# Fitting a nanobody to a charged β-strand

An exposed β-strand poses a mixed chemical problem. Its backbone offers hydrogen bonds only to a well-aligned partner, its hydrophobic side chains favor being covered, and its charged side chains need either water or a polar partner. The site considered here combined all of these, along a strand and a neighboring loop of a dinitrogenase iron-molybdenum cofactor biosynthesis protein from Thermoprotei.

Target sequence: MIIALPVEEDKGLDSHIYEHFGRAPIYVLVHVKDNEIVKVESIENPYIYEHPRGIIPKLLADRKVDVVICRGIGFRARDVLSEYGIKVVTGAEGRVGDLVKAYINGSLKSVDYTPSERWRR

Starting nanobody: QVQLQESGGGLVQAGGSLRLSCAASGRSVSTYNMGWFRQAPGKEREFVAAISWKSGVTYDADSVKGRFAISRDNAKNTVYLQMNSLKPEDTAVYYCAASRDDAVSFIAEEYDYWGQGTQVTVSS

Computed backbone of the complex, before any changes:
């Protein structure tokens, strides 16, 4: 199983999840086998500022990603991920390593992400 | 092809410290993910620590987290394993390994190049 998480800075499992799935500069891909983390890699987002619709979901699908754990994600990106059979967990915050372990243990729940108060002003 | 040579093993008392070195020749360590593995008698080779060639990010096995640290010195073409607060259960042959993959693996069979190993023995 391969889990992808958007991050701003690559610190491996110590990375902190970034707030926007599609605008993240880096995606950490965590490989899990028999409920153990067995491999970690990162890929740069070449489309951080401008991208064709669906290109980021396709990039992850080509890497055989099974699950995306993110904080916020656009409706269209979520739909395209689902079309690839990629499960999406939203509203996540914290360290990549902690989130992956929580997902493996079944304790990580998907919740809707609400824009910050700054966006309303 | 890269050649790897470990050194710095030996006998140390529990609670002590030891630093292992892995000298590389033939190719630069900066082009490989580098890992340390260990094997106690009758056990499978187990992951200890690794460092990413691309980012320099380090990873540690839970059993050694907070006690062991991998580092590298590209100028000396050498990778280190600093081992602190040593315990008798750390007794093993320690191996340095290198992989050309972009992903950092915790799985021994995904490493292409290996040193001969150096014995670490921790006495109580």
């Amino acid at each position: 199983m391969i889990i992808a998480l958007p991050v701003e800075e690559d610190k491996g499992l110590d990375s902190h999840i970034y707030e926007h799935f599609g605008r993240a500069p880096i995606y950490v891909l965590v490989h899990v086998k028999d409920n153990e983390i067995v491999k970690v890699e990162s890929i740069e987002n070449p489309y951080i500022y401008e991208h064709p619709r669906g290109i980021i979901p396709k990039l992850l699908a080509d890497r055989k990603v099974d699950v995306v754990i993110c904080r916020g994600i656009g409706f269209r990106a979520r739909d395209v991920l689902s079309e690839y059979g990629i499960k999406v967990v939203t509203g996540a915050e914290g360290r990549v390593g902690d989130l992956v372990k929580a997902y493996i243990n079944g304790s990580l729940k998907s919740v809707d992400y609400t824009p910050s108060e700054r966006w309303r002003r | 092809q890269v050649q790897l040579q470990e050194s710095g093993g030996g006998l140390v008392q529990a609670g002590g410290s030891l630093r292992l070195s892995c000298a590389a020749s033939g190719r630069s360590v900066s082009t490989y993910n580098m890992g340390w593995f260990r094997q106690a008698p009758g056990k499978e080779r187990e992951f200890v620590a690794a460092i990413s060639w691309k980012s320099g990010v380090t990873y540690d096995a839970d059993s050694v987290k907070g006690r062991f640290a991998i580092s590298r010195d590209n100028a000396k073409n050498t990778v280190y394993l600093q081992m602190n607060s040593l315990k008798p259960e750390d007794t093993a042959v320690y191996y340095c390994a290198a992989s050309r993959d972009d992903a950092v693996s915790f799985i021994a069979e995904e490493y292409d190049y290996w040193g001969q190993g150096t014995q670490v023995t921790v006495s109580s």

All structures and changes in binding described here came from computation, with none measured in the laboratory. Residues are numbered sequentially along each chain, without an antibody numbering scheme.

In the starting model, the nanobody's CDR3 loop lay along the target strand, with binder V104 and F106 making backbone hydrogen bonds to target V40 and V38, respectively. CDR2 met the target loop around K11, G12 and L13. Each round made one replacement in the current lead, the best design up to that point, and was judged against it.

## CDR1, at the margin of the site

Round 1 made the replacement T31L in CDR1, where the threonine had no lasting contact with the target. The variant ranked far lower than the starting design. It could not be placed on the target with confidence, and the starting contacts did not explain why.

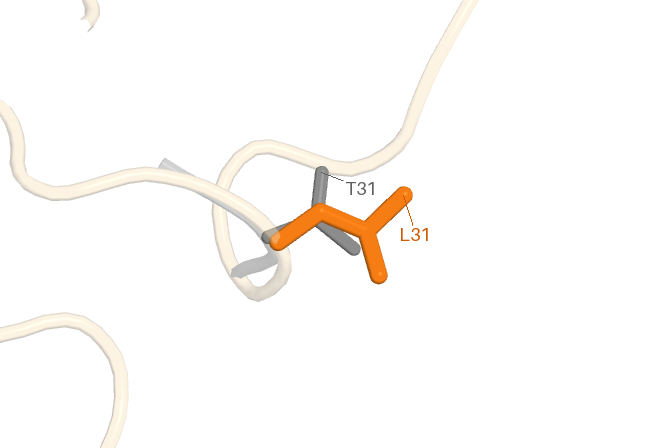
T31L is shown with the old side chain in gray and the new in orange; target residues, blue in the close-ups, are too distant to appear here. In every panel, a dashed line is a polar contact in that particular model; the discussion ignores those that don't recur across predictions.

## CDR3 along the target strand

Round 2 tested I107Y, at a binder isoleucine that rested against target V38. This was predicted to impair binding severely, and no reliable bound arrangement emerged. A broad, rigid ring may have been hard to accommodate directly beside the backbone pairing made by binder F106.

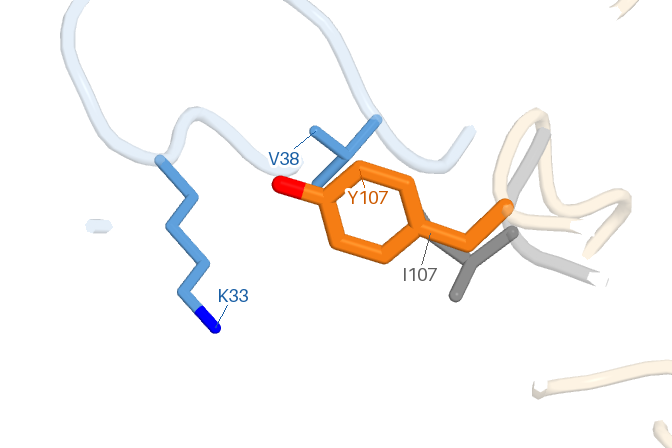
I107Y is shown with target K33 and V38.

In round 3, A103Y replaced a binder alanine that lay against target K39 and E41. The design ranked far lower, and its position on the target was uncertain. Alanine's small methyl group probably allowed a close approach to the strand that tyrosine obstructed.

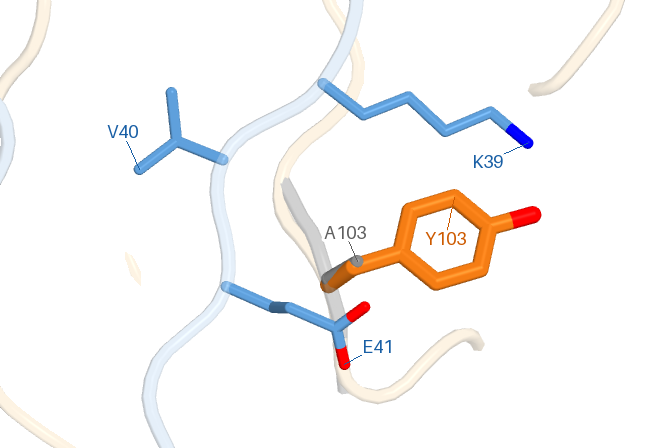
A103Y is shown with target K39, V40 and E41.

Binder E110 formed a salt bridge with target K39, and round 4 changed it with E110L. A large loss of binding was predicted, with no dependable model of the complex. Leucine cannot pair with a positive charge, so removing the partner of K39 was a likely contributor.

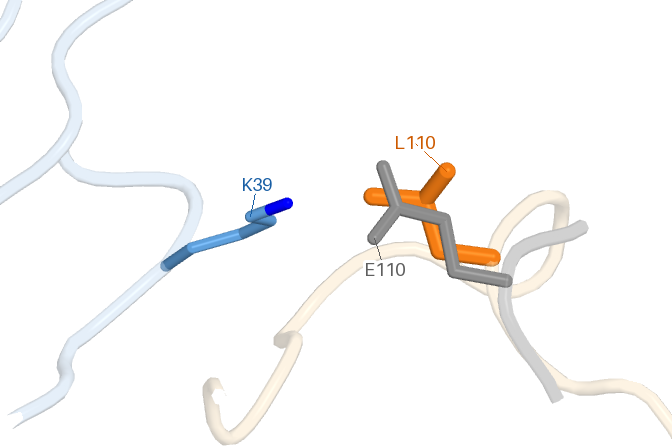
E110L is shown with target K39.

## The loop and the strand's flank

Round 5 introduced V57K in CDR2, where the valine touched target K11. The variant ranked far lower, leaving the starting design as the current lead. No convincing placement was found, but a long, positively charged side chain next to a target lysine could have caused both crowding and repulsion.

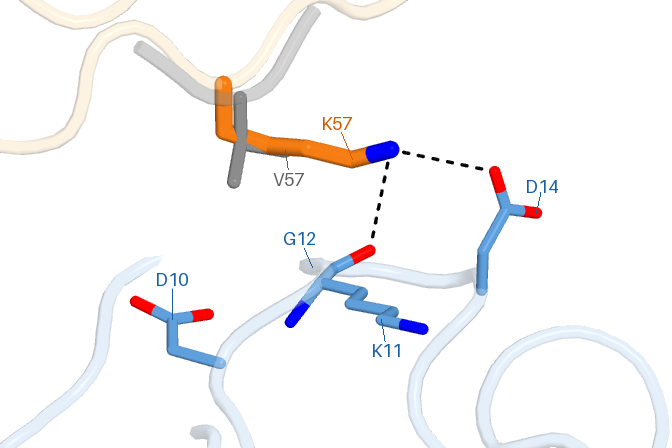
V57K is shown with target D10, K11, G12 and D14.

Round 6 introduced I107K in CDR3, where the isoleucine touched target V38. This design ranked higher and became the current lead. The lysine kept the contact with V38 and added a salt bridge to target E36. Its flexible hydrocarbon stem apparently stood in for isoleucine while its charged tip reached the acid. The tyrosine tried earlier offered neither that flexibility nor that charge, which showed how little one substitution can say about a position's potential.

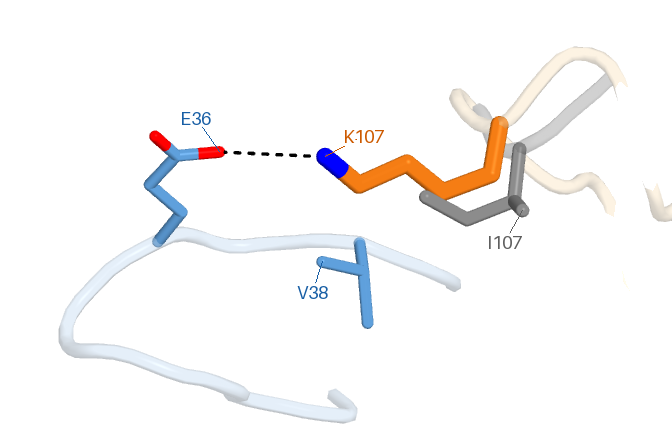
I107K is shown with target E36 and V38.

## Polar and aromatic positions in CDR2 and CDR3

With K107 carried forward, round 7 tried S52N at a CDR2 serine that made no persistent target contact. The replacement was predicted to impair binding. Asparagine made no such contact either, so the interface gave no direct explanation, although an effect on the shape of CDR2 was possible.

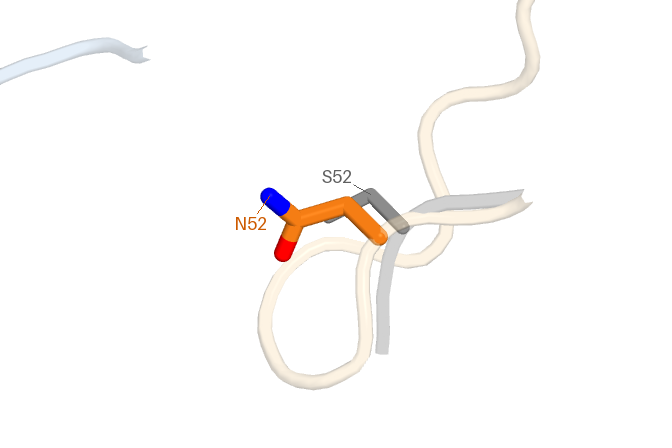
S52N is shown, with no target residue near enough to draw.

Round 8 returned to the binder glutamate that paired with target K39, this time with E110V. It ranked lower than the current lead. Valine lost the salt bridge and found no stable contact in its place. Both hydrophobic replacements at this position had now cost rank, suggesting that the negative charge mattered. They were made in different leads, so the milder penalty here did not establish that valine suited the site better than leucine.

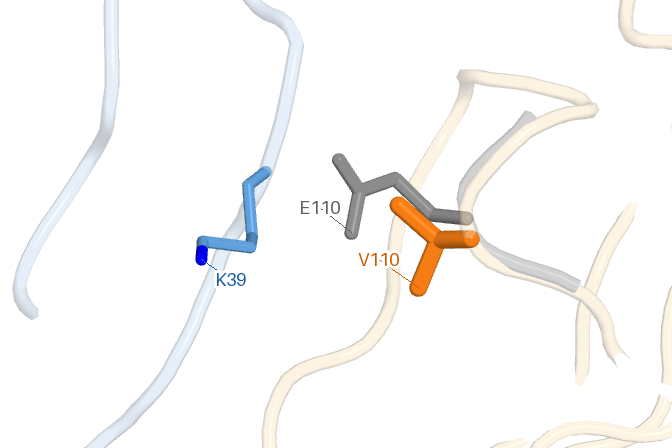
E110V is shown with target K39.

In round 9, Y59D replaced the CDR2 tyrosine that lay across target G12, L13 and V40. Binding was predicted to be greatly impaired, and the variant had no well-defined position on the target. The ring had spanned the loop and the strand, covering a largely nonpolar patch. Aspartate was probably too short to do the same, and its charge would be costly to bury there.

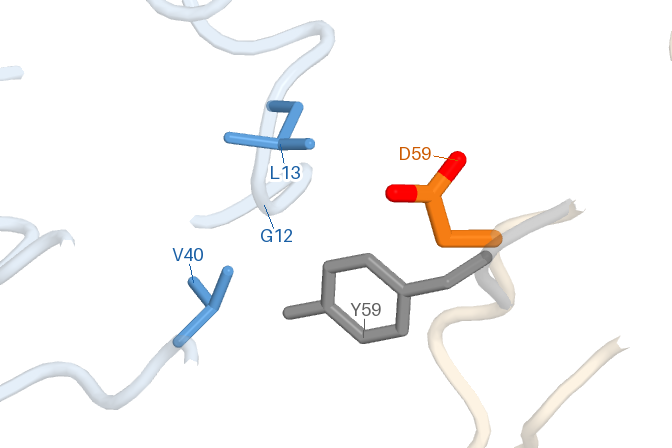
Y59D is overlaid on the earlier design's pose, with target G12, L13 and V40.

In round 10, W53K replaced a CDR2 tryptophan that had no consistent contact with the target. Binding was predicted to improve, and the variant, carrying both K53 and K107, became the current lead. The new lysine did not settle against the target either, but its binder neighbor K54 gained a hydrogen bond to the backbone of target S42. The benefit therefore seemed indirect: exchanging a bulky ring for a flexible, water-compatible side chain may have let the loop present K54 more favorably.

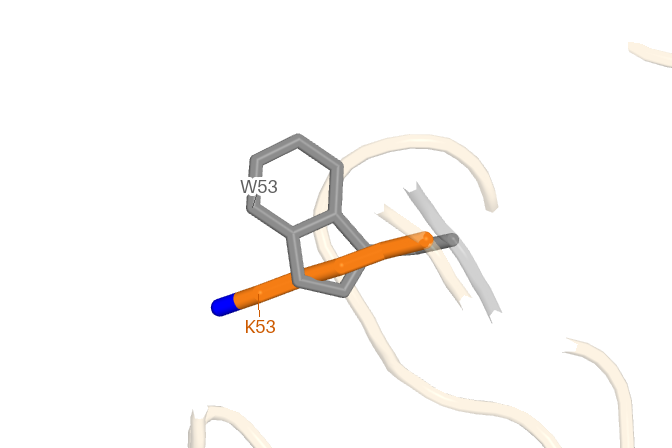
W53K is shown, with no target residue close enough to include.

Round 11 made the replacement D102E in CDR3, where the aspartate only grazed target E41. The ranking was essentially unchanged, and the current lead kept D102. Glutamate brushed E41 just as lightly, so the extra methylene group apparently mattered little at this marginal contact.

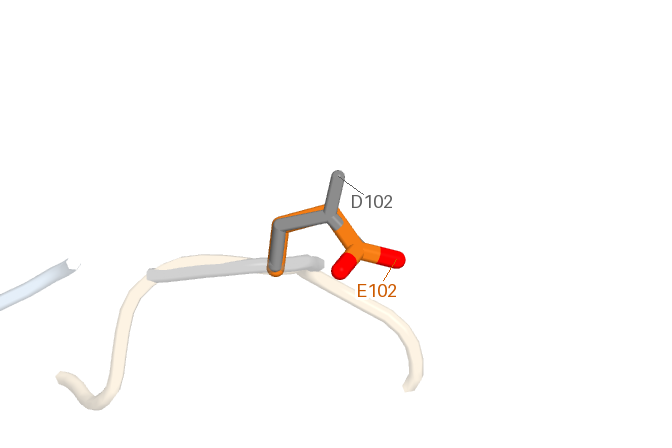
D102E is shown, with no target residue within drawing distance.

## CDR2 against the target loop

Round 12 tested V57S at the binder valine, which in the current lead rested against both D10 and K11 of the target. The variant ranked lower. Serine retained only the K11 contact, while binder S55 now touched D10, and binder K65 came near the similarly charged target R95. Reduced nonpolar coverage of the loop plausibly explained the decline, perhaps with some repulsion between those positive charges.

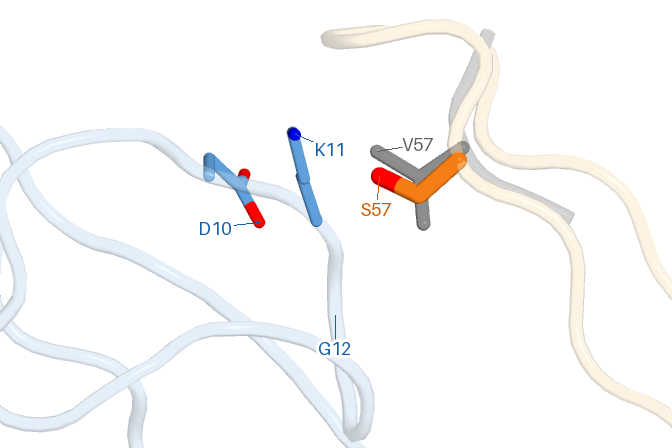
V57S is shown with target D10, K11 and G12.

## The paired backbones

Binder V104 was hydrogen-bonded to target V40, backbone to backbone, and round 13 changed it with V104W. The result ranked far lower than the current lead and yielded no trustworthy bound structure. Tryptophan has the same backbone groups as valine, but its bulk may have kept them from lining up with the target strand.

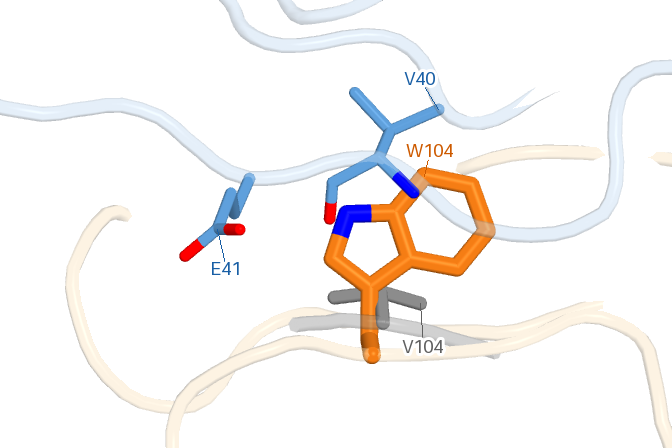
V104W is overlaid on the earlier design's pose, with target V40 and E41.

Round 14 tried V104Q at the same backbone partner of target V40. It too was predicted to impair binding severely. Here the hydrogen bond survived in the model, and binder K65 again approached target R95, so keeping that bond was evidently not enough. Valine branches close to the backbone and favors an extended strand conformation. The results with both glutamine and tryptophan suggested that its compact shape helped organize this stretch of CDR3.

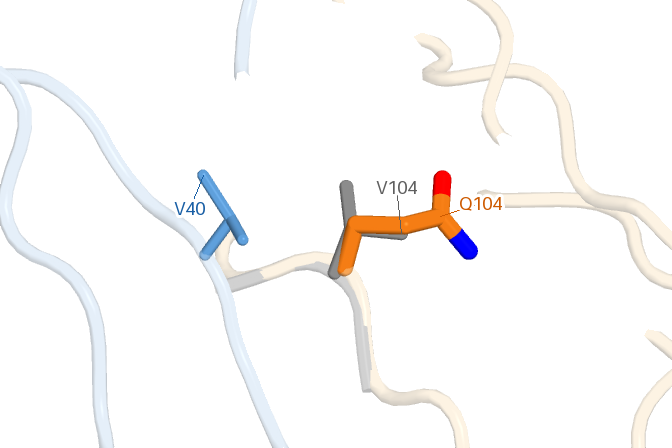
V104Q is shown with target V40.

Round 15 made S105I at the next binder residue, a serine that in the current lead only skimmed target V38 and K39. The design ranked far lower, with its binding geometry unresolved. Those light contacts did little to explain so large a change. Because the serine sat between V104 and F106, a larger, nonpolar side chain may have disturbed the segment that paired with the target.

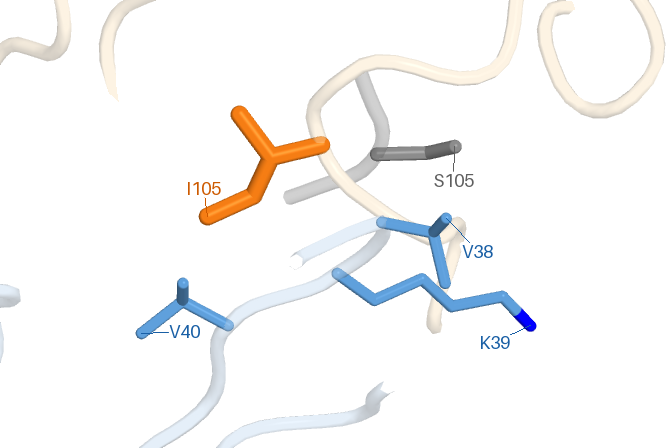
S105I is overlaid on the earlier design's pose, with target V38, K39 and V40.

## Beside target D10 and K11

Round 16 tested V57L at the CDR2 valine that touched target D10 and K11. The replacement was predicted to impair binding and was not kept. Leucine maintained both contacts, but the hydrogen bond from binder K54 to the backbone of target S42 disappeared, possibly because the longer side chain shifted CDR2. With lysine, serine and leucine all ranking below valine, this position appeared to favor a side chain that was both compact and nonpolar.

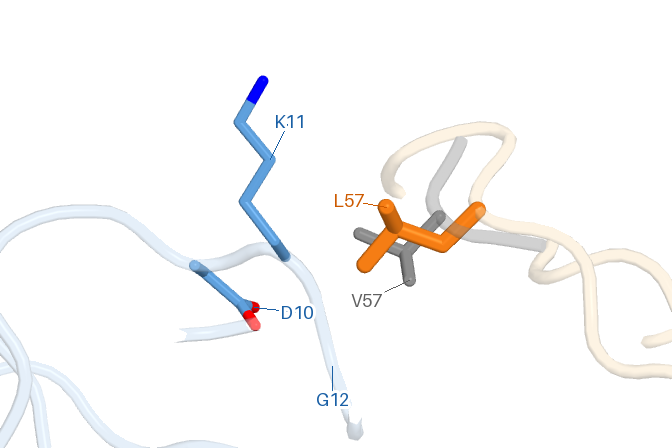
V57L is shown with target D10, K11 and G12.

## The whole interface

The best design overall was the one from round 10, carrying W53K and I107K. It ranked far higher than the starting nanobody, and its interface was predicted with confidence.

Final nanobody: QVQLQESGGGLVQAGGSLRLSCAASGRSVSTYNMGWFRQAPGKEREFVAAISKKSGVTYDADSVKGRFAISRDNAKNTVYLQMNSLKPEDTAVYYCAASRDDAVSFKAEEYDYWGQGTQVTVSS

Its model also showed a hydrogen bond from binder S55 to target D10, a salt bridge from binder framework residue D62 to target K101, and binder F106 lying against target L13 as well as I37 and V38. These binder positions were never varied, so their individual contributions remained untested.

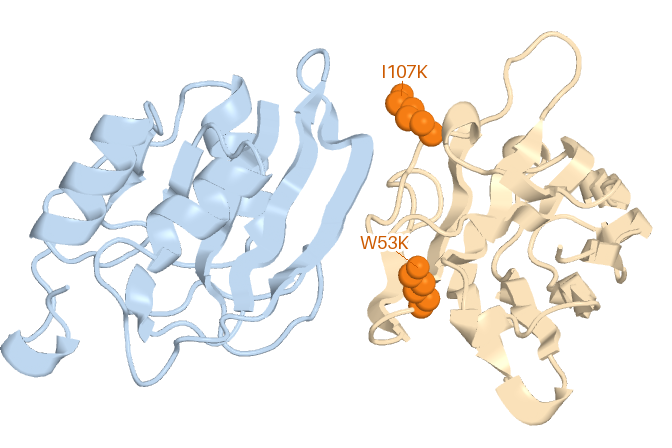
The final complex is shown with the target in pale blue, the binder in pale orange and the side chains that differ from the start as orange spheres.

## What this target wants from a binder

The predictions favored a binder that paired its CDR3 backbone with target V38 and V40 through F106 and V104, while the aromatic rings of binder Y59 and F106 covered the nonpolar surface between strand and loop. Around this core they favored compact binder side chains: alanine at 103, serine at 105, and valine at 57 and 104. Along the strand they favored complementary charges, with a lysine at binder position 107 reaching target E36 while still touching V38, and a glutamate at 110 meeting target K39. In CDR2, lysine was preferred to tryptophan at 53, possibly because it helped K54 reach the backbone of target S42.

The changes to avoid, according to the same predictions, were added bulk at binder positions 103 to 105, tyrosine at 107, hydrophobic replacements of E110, a short acid in place of Y59, and longer or more polar side chains at 57. The models also disfavored T31L and S52N, so a binder position without a direct target contact could not be assumed free to change.